Scientist: The surface our nanobody covers is a helix and a neighboring strand on ribosomal protein L6, of the gammaproteobacterial 50S subunit. I number both chains sequentially, without an antibody scheme.

The target is: MSRVVKAPVTLPNGVSVTLNDRQVEVKGKNGTMSLHLHELVELKQEDDAIIFSPAVDSQEAMMHTGTMRALVNNYVTGVNEGV

The starting binder is: EVQLVESGGGLVQPGGSLRLSCAASGFTISGYAMAWFRQAPGKEREFVAESYGHYGEFYGASVVGRFTMSRDDSKNTVYLQMNSLRAEDTAVYYCAAGLGPFGGGQYDYWGQGTLVTVSS

The predicted pose of the binder on its target:
């Protein structure tokens, strides 16, 4: 069974995520990231990870989901370790 | 020929505001991570902010809550709105462009900089 189409983004110790409406804030010791969650992308926070998934079964939704996951993964490193 | 041209720098009092612009030519910013850096006299260059596409922005800890970055793809320009300015914000501010978040490891293009002085 496919459990995850996209791998979770692990949140290191000291990195926090806040989701308010479709505004995502990721805060760490070296910076803060602010995202606009695309309408075709869903985000769920489970324990110490965040999971991105497409809102609909379409190629456009998959593309945005992949792009947002990759972006957030890189920026989680940035807020934790610095740029 | 690729160019990034910063403008909007100047002298401002503590607590004041400035808006910097970075106009790009020779490429389209829509596919780039656009970033602001600054360098104060005698200090190493410091990351300030980055925008990647229209998904969001990333801010350094020293400026979060005070600076806001935006982009206007139709004008091929990015902006840095600087509020609640402090003396320690005094620096030459540079615009940079790279492929991917944090320039994909390096920023390909850099502007010449615009001086911001925060002083009484």
């Amino acid at each position: 069974m496919s459990r995850v189409v996209k791998a979770p983004v692990t949140l290191p110790n000291g990195v926090s995520v806040t989701l308010n409406d479709r505004q995502v804030e990721v805060k760490g010791k070296n910076g803060t990231m602010s995202l606009h969650l695309h309408e075709l992308v869903e985000l769920k926070q489970e324990d110490d990870a965040i999971i991105f998934s497409p809102a609909v079964d379409s190629q456009e939704a998959m593309m945005h989901t992949g792009t947002m996951r990759a972006l957030v993964n890189n920026y989680v490193t940035g807020v934790n370790e610095g740029v | 020929e690729v160019q990034l041209v910063e403008s909007g720098g100047g002298l401002v009092q503590p607590g004041g505001s400035l808006r910097l612009s970075c106009a790009a030519s020779g490429f389209t910013i829509s596919g780039y991570a656009m970033a602001w850096f600054r360098q104060a006299p005698g200090k190493e260059r410091e990351f300030v902010a980055e925008s990647y596409g229209h998904y969001g922005e990333f801010y350094g800890a020293s400026v979060v809550g005070r600076f806001t970055m935006s982009r206007d793809d139709s004008k091929n320009t990015v902006y840095l709105q600087m509020n609640s300015l402090r003396a320690e914000d005094t620096a030459v501010y540079y615009c940079a462009a790279g492929l991917g978040p944090f320039g994909g490891g390096q920023y390909d293009y850099w502007g010449q900089g615009t001086l911001v002085t925060v002083s009484s």

Colleague: The binder's CDR2 pairs backbone to backbone with target Thr32, Ser34 and His36, while CDR2 and CDR3 side chains cover the helix around target Leu71 and Tyr75. All structures and binding changes here are computed, and none is confirmed by measurement.

Scientist: What does arginine in place of Tyr55, in CDR2, do?

Colleague: It underperforms in silico. The tyrosine lies against target Thr67, Met68 and Leu71 and hydrogen-bonds to His64. The variant cannot be placed reliably, but a flexible, charged chain probably suits that largely nonpolar patch poorly.

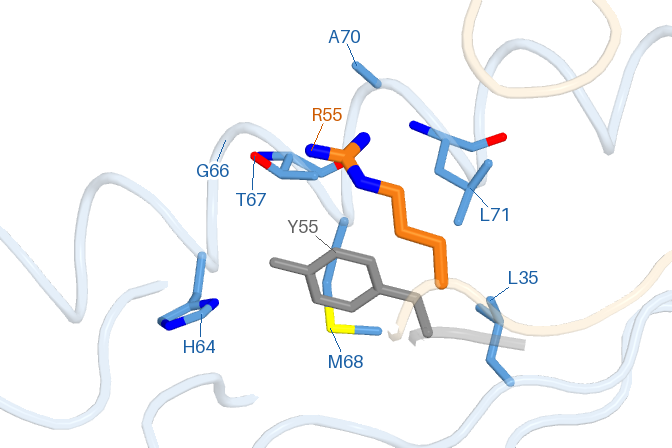
Arginine in place of Tyr55 near target Met68 and Leu71, overlaid on the earlier pose, with the old side chain gray, the new orange and the target blue. In every panel, a dashed line is a polar contact in that particular model; the text counts only contacts that most of the models share.

Scientist: And alanine in place of Gly56, lysine in place of Glu57 and proline in place of Phe58, all in CDR2?

Colleague: Predicted affinity is lower, with no dependable structure. Phe58 spans target Met33, Tyr75, Val79 and Val83. Proline could lose that reach and distort the paired strand, though the three mutations cannot be separated here.

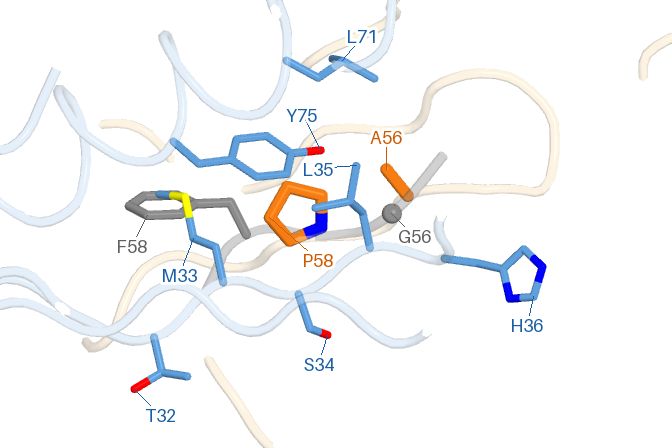
Proline in place of Phe58 and alanine in place of Gly56, near target Met33, Leu35 and Tyr75.

Scientist: What about alanine in place of Gly56 alone?

Colleague: That is predicted to boost binding, and it becomes the incumbent. Glycine only grazes target Ser34 and Leu35; alanine also brushes Leu71 and Tyr75. Its methyl may fill a small gap or steady the backbone, although binder Tyr55 loses His64 and Thr67.

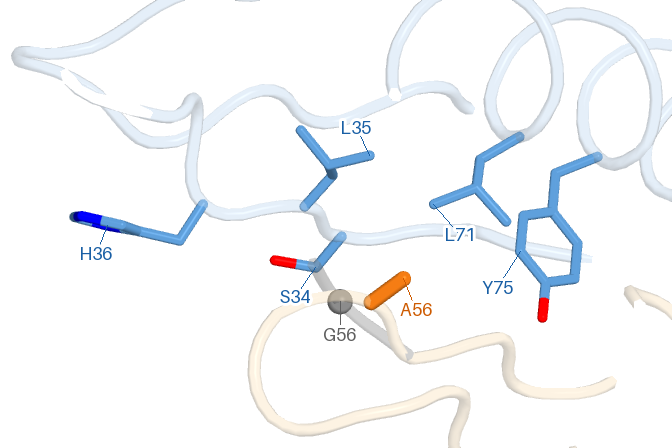
Alanine in place of Gly56, near target Leu35, Leu71 and Tyr75.

Scientist: Now phenylalanine in place of Tyr55, glycine in place of Glu57 and arginine in place of Phe58?

Colleague: Together they are computed to be very unfavorable, and their arrangement is uncertain. Arginine might bring charge into the hydrophobic site Phe58 fills, and glycine might loosen the pairing with target Ser34.

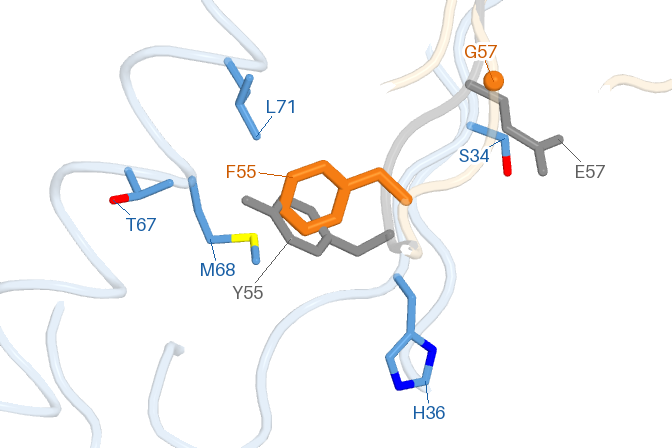
Phenylalanine in place of Tyr55 and glycine in place of Glu57, overlaid near target Ser34, Met68 and Leu71.

Scientist: How does tryptophan in place of Tyr52, in CDR2, fare?

Colleague: Predicted affinity is far lower. Tyr52 rests on target Leu71. No trustworthy model emerges, but the larger ring may not fit there.

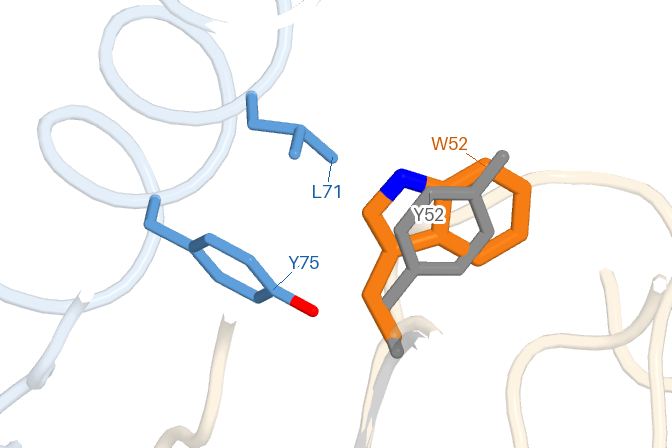
Tryptophan in place of Tyr52, overlaid near target Leu71 and Tyr75.

Scientist: And isoleucine in place of Pro101, in CDR3?

Colleague: It is predicted to be very harmful. Proline nestles against target Leu71, Asn74 and Tyr75. The variant's position is unresolved; a bulkier, branched residue may crowd the helix.

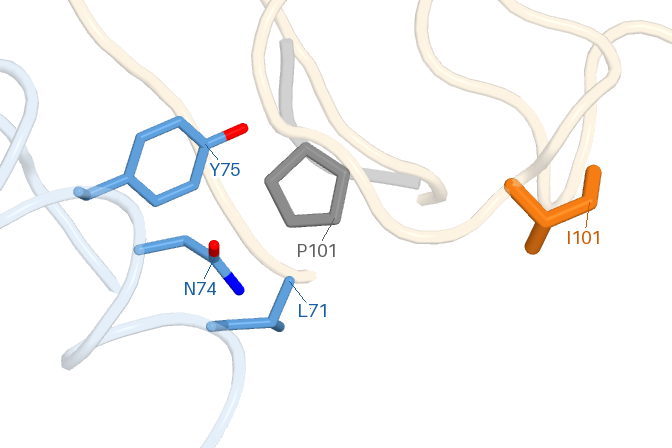
Isoleucine in place of Pro101, overlaid near target Leu71, Asn74 and Tyr75.

Scientist: What of glycine in place of Tyr52?

Colleague: It underperforms badly in silico, with no settled placement. Glycine has no side chain to cover target Leu71. Alongside tryptophan, this suggests the site needs something close to tyrosine's size and shape.

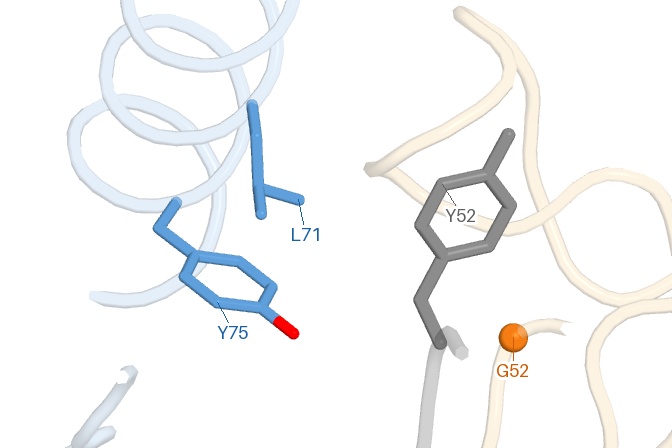
Glycine in place of Tyr52, near target Leu71 and Tyr75.

Scientist: And serine in place of Pro101?

Colleague: It is predicted to be harmless, about level with the incumbent, which stays. Serine keeps just a faint touch on target Asn74, and binder Phe102 shifts from Tyr75, Gly78 and Val83 to Leu71. Compactness may matter more here than proline's own contacts.

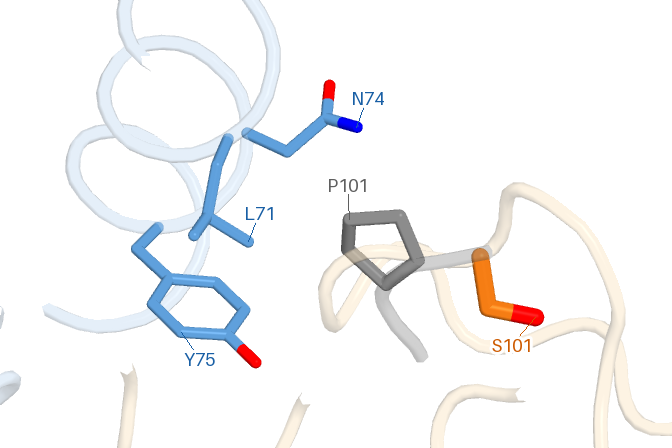
Serine in place of Pro101, near target Leu71, Asn74 and Tyr75.

Scientist: What happens with methionine in place of Phe58?

Colleague: Predicted affinity is higher, so this is the new incumbent. Methionine keeps target Met33, Tyr75, Gly78 and Val79 but gives up Gly31 and Val83. Lost contacts don't explain a gain; perhaps a flexible hydrophobic chain fits between strand and helix more comfortably than a rigid ring.

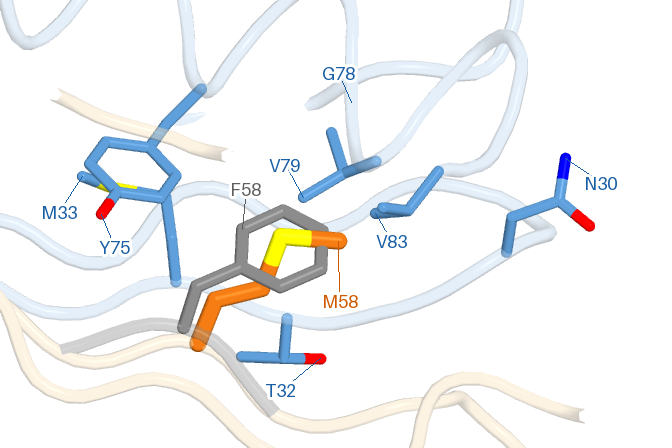
Methionine in place of Phe58, near target Met33, Tyr75 and Val79.

Scientist: Take threonine in place of Ala56, with leucine in place of Pro101 and tyrosine in place of Phe102 in CDR3.

Colleague: The set is predicted to diminish binding sharply, and yields no credible complex. In the incumbent, Ala56 sits against target Leu35 and Tyr75, and Pro101 and Phe102 against the helix. All three grow, so crowding is plausible, but no single mutation can be blamed.

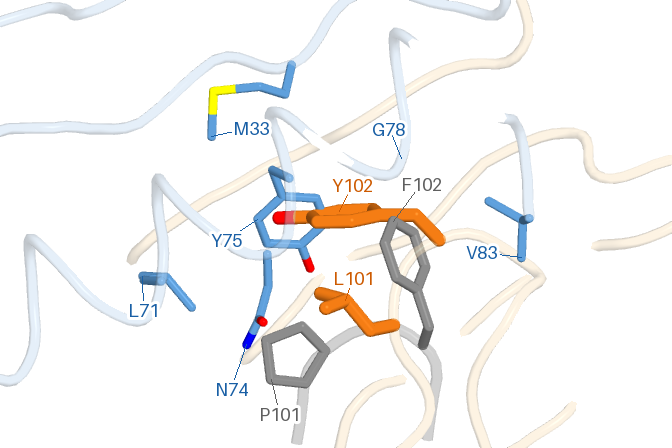
Leucine in place of Pro101 and tyrosine in place of Phe102, overlaid near target Leu71, Tyr75 and Val83.

Scientist: How about lysine in place of Glu57, tyrosine in place of Phe102 and, also in CDR3, leucine in place of Gly104?

Colleague: This trial outperforms in silico and takes over as incumbent. Lys57 retains the backbone bond to target Ser34. Residue 102 moves from Tyr75, Gly78 and Val83 to Thr67, Ala70 and Leu71, while Leu104 covers Tyr75 and Val83, where glycine had no lasting contact. Binder Pro101 leaves Asn74 and Tyr75, and Met58 gains Val83. Wider hydrophobic coverage may be the reason, but the credit is shared.

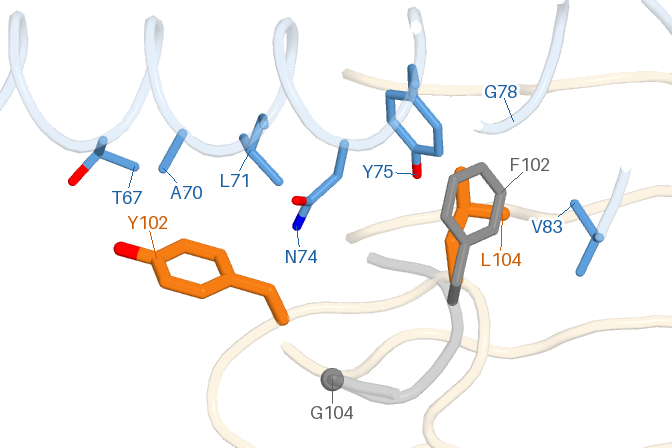
Tyrosine in place of Phe102 and leucine in place of Gly104, near target Leu71, Tyr75 and Val83, with the old binder overlaid on the new pose.

Scientist: What about phenylalanine in place of Tyr55, glycine in place of Lys57 and proline in place of Gly105 in CDR3?

Colleague: Predicted affinity is much lower, and the geometry is in doubt. Residues 55 and 57 pair with target His36 and Ser34, while Gly105 has no persistent contact. A looser strand or a constrained CDR3 could be responsible.

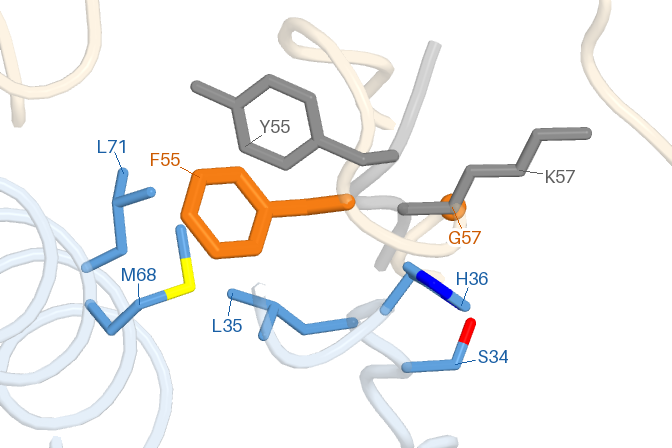
Phenylalanine in place of Tyr55 and glycine in place of Lys57, overlaid near target Ser34, His36 and Met68.

Scientist: And proline in place of Lys57 by itself?

Colleague: It is computed to be strongly unfavorable. There is no firm structure to inspect, but proline lacks an amide hydrogen, so it probably disrupts the backbone pairing with target Ser34.

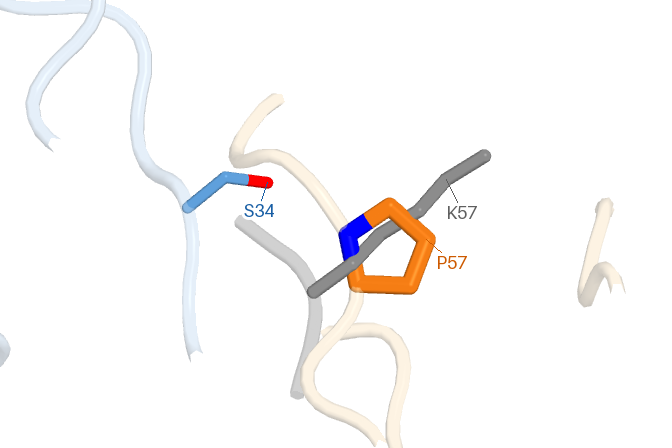
Proline in place of Lys57, overlaid near target Ser34.

Scientist: Suppose proline in place of Lys57 comes with arginine in place of Leu99, in CDR3, and phenylalanine in place of Tyr102?

Colleague: That also underperforms heavily in silico, without a reliable placement. Leu99 has no stable target contact, and Tyr102 lies along the helix. The proline alone could account for the result, so it says little about those two.

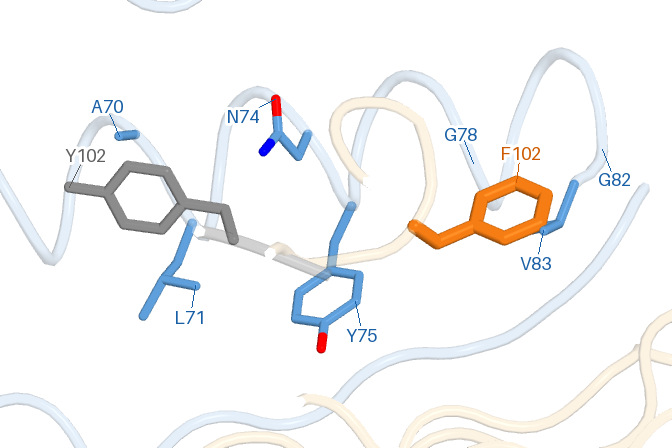
Phenylalanine in place of Tyr102, overlaid near target Ala70, Leu71 and Tyr75.

Scientist: How does tyrosine in place of Leu104 do?

Colleague: It is predicted to diminish binding greatly. The ring keeps target Val83 and reaches Asn74 and Gly78, but loses Tyr75. Leucine's smaller aliphatic chain may fit better against Tyr75, though the contacts hardly explain so large a drop.

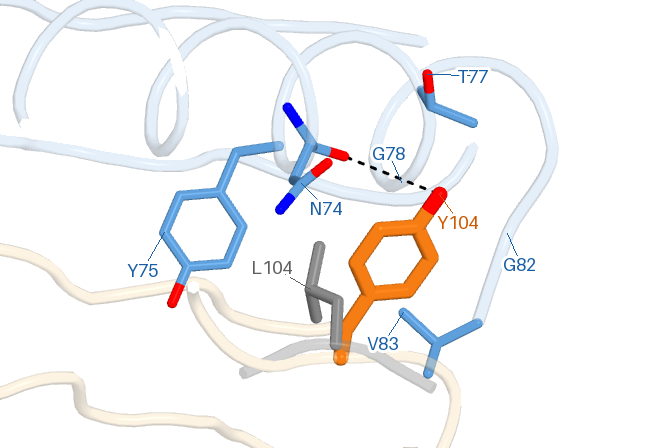
Tyrosine in place of Leu104, near target Asn74, Tyr75, Gly78 and Val83.

Scientist: And histidine in place of Tyr55, histidine in place of Lys57 and asparagine in place of Tyr59, all in CDR2?

Colleague: The combination is predicted to be harmful. The backbone bonds to target His36, Ser34 and Thr32 survive, but His55 lacks tyrosine's contact with Met68 and Leu71. Strand pairing apparently needs hydrophobic support, although the other mutations may contribute.

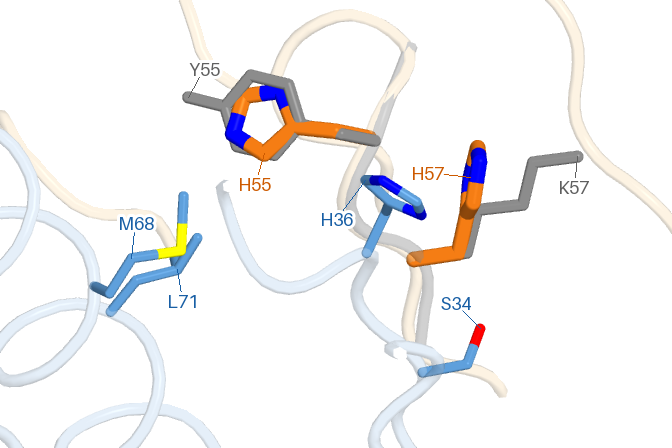
Histidine in place of Tyr55 and of Lys57, near target Ser34, His36, Met68 and Leu71.

Scientist: What about leucine in place of Tyr52, phenylalanine in place of Tyr55 and glutamine in place of Met58?

Colleague: Predicted affinity falls a long way, and no convincing complex forms. Both tyrosines cover target Leu71, and glutamine would put a polar amide beside Met33 and Val79. Any of these changes could matter.

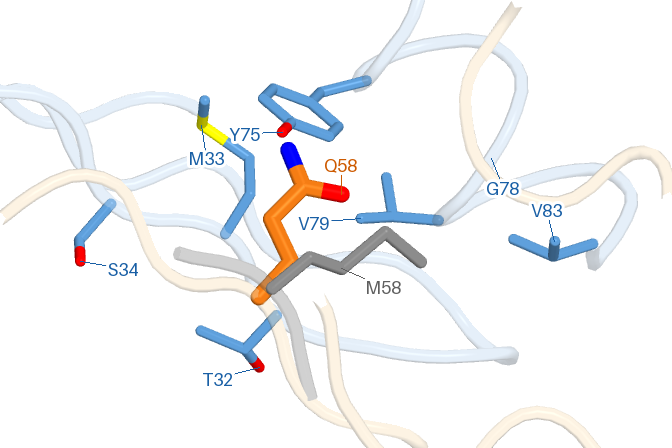
Glutamine in place of Met58, overlaid near target Met33, Tyr75 and Val79.

Scientist: Which design comes out best overall?

Colleague: The one carrying Ala56, Lys57, Met58, Tyr102 and Leu104. It far outperforms the start in silico, with moderate confidence in the modelled interface.

Its sequence is: EVQLVESGGGLVQPGGSLRLSCAASGFTISGYAMAWFRQAPGKEREFVAESYGHYAKMYGASVVGRFTMSRDDSKNTVYLQMNSLRAEDTAVYYCAAGLGPYGLGQYDYWGQGTLVTVSS

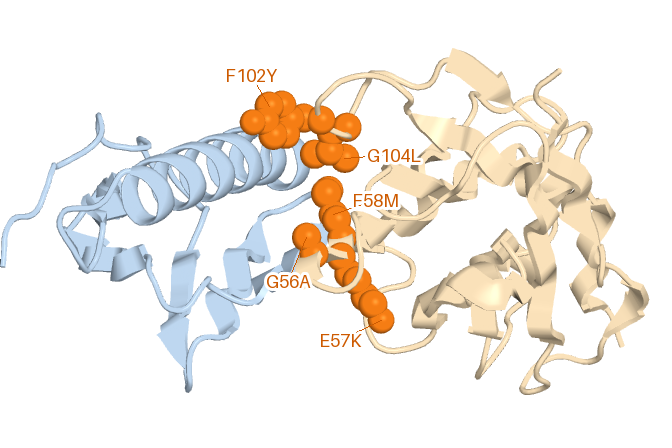
The final complex, with the target pale blue, the binder pale orange and the changed side chains as orange spheres.

Scientist: So what does this target want from a binder?

Colleague: The predictions favor CDR2 backbone pairing through binder positions 55, 57 and 59, supported by closely fitting hydrophobic side chains. That means tyrosines at 52 and 55 over target Leu71, alanine at 56 against Leu35, and methionine at 58 between strand and helix. In CDR3 they favor a compact residue at 101, with Tyr102 and Leu104 together covering the helix. Binder Glu50 hydrogen-bonds to target Tyr75, and framework Phe37 and Phe47 meet Val83, though none of these is varied.

They disfavor proline at 57, arginine at 55, tryptophan or glycine at 52, isoleucine at 101 and tyrosine at 104. Polar or charged residues at 58 also look risky, but that evidence comes only from combined mutations.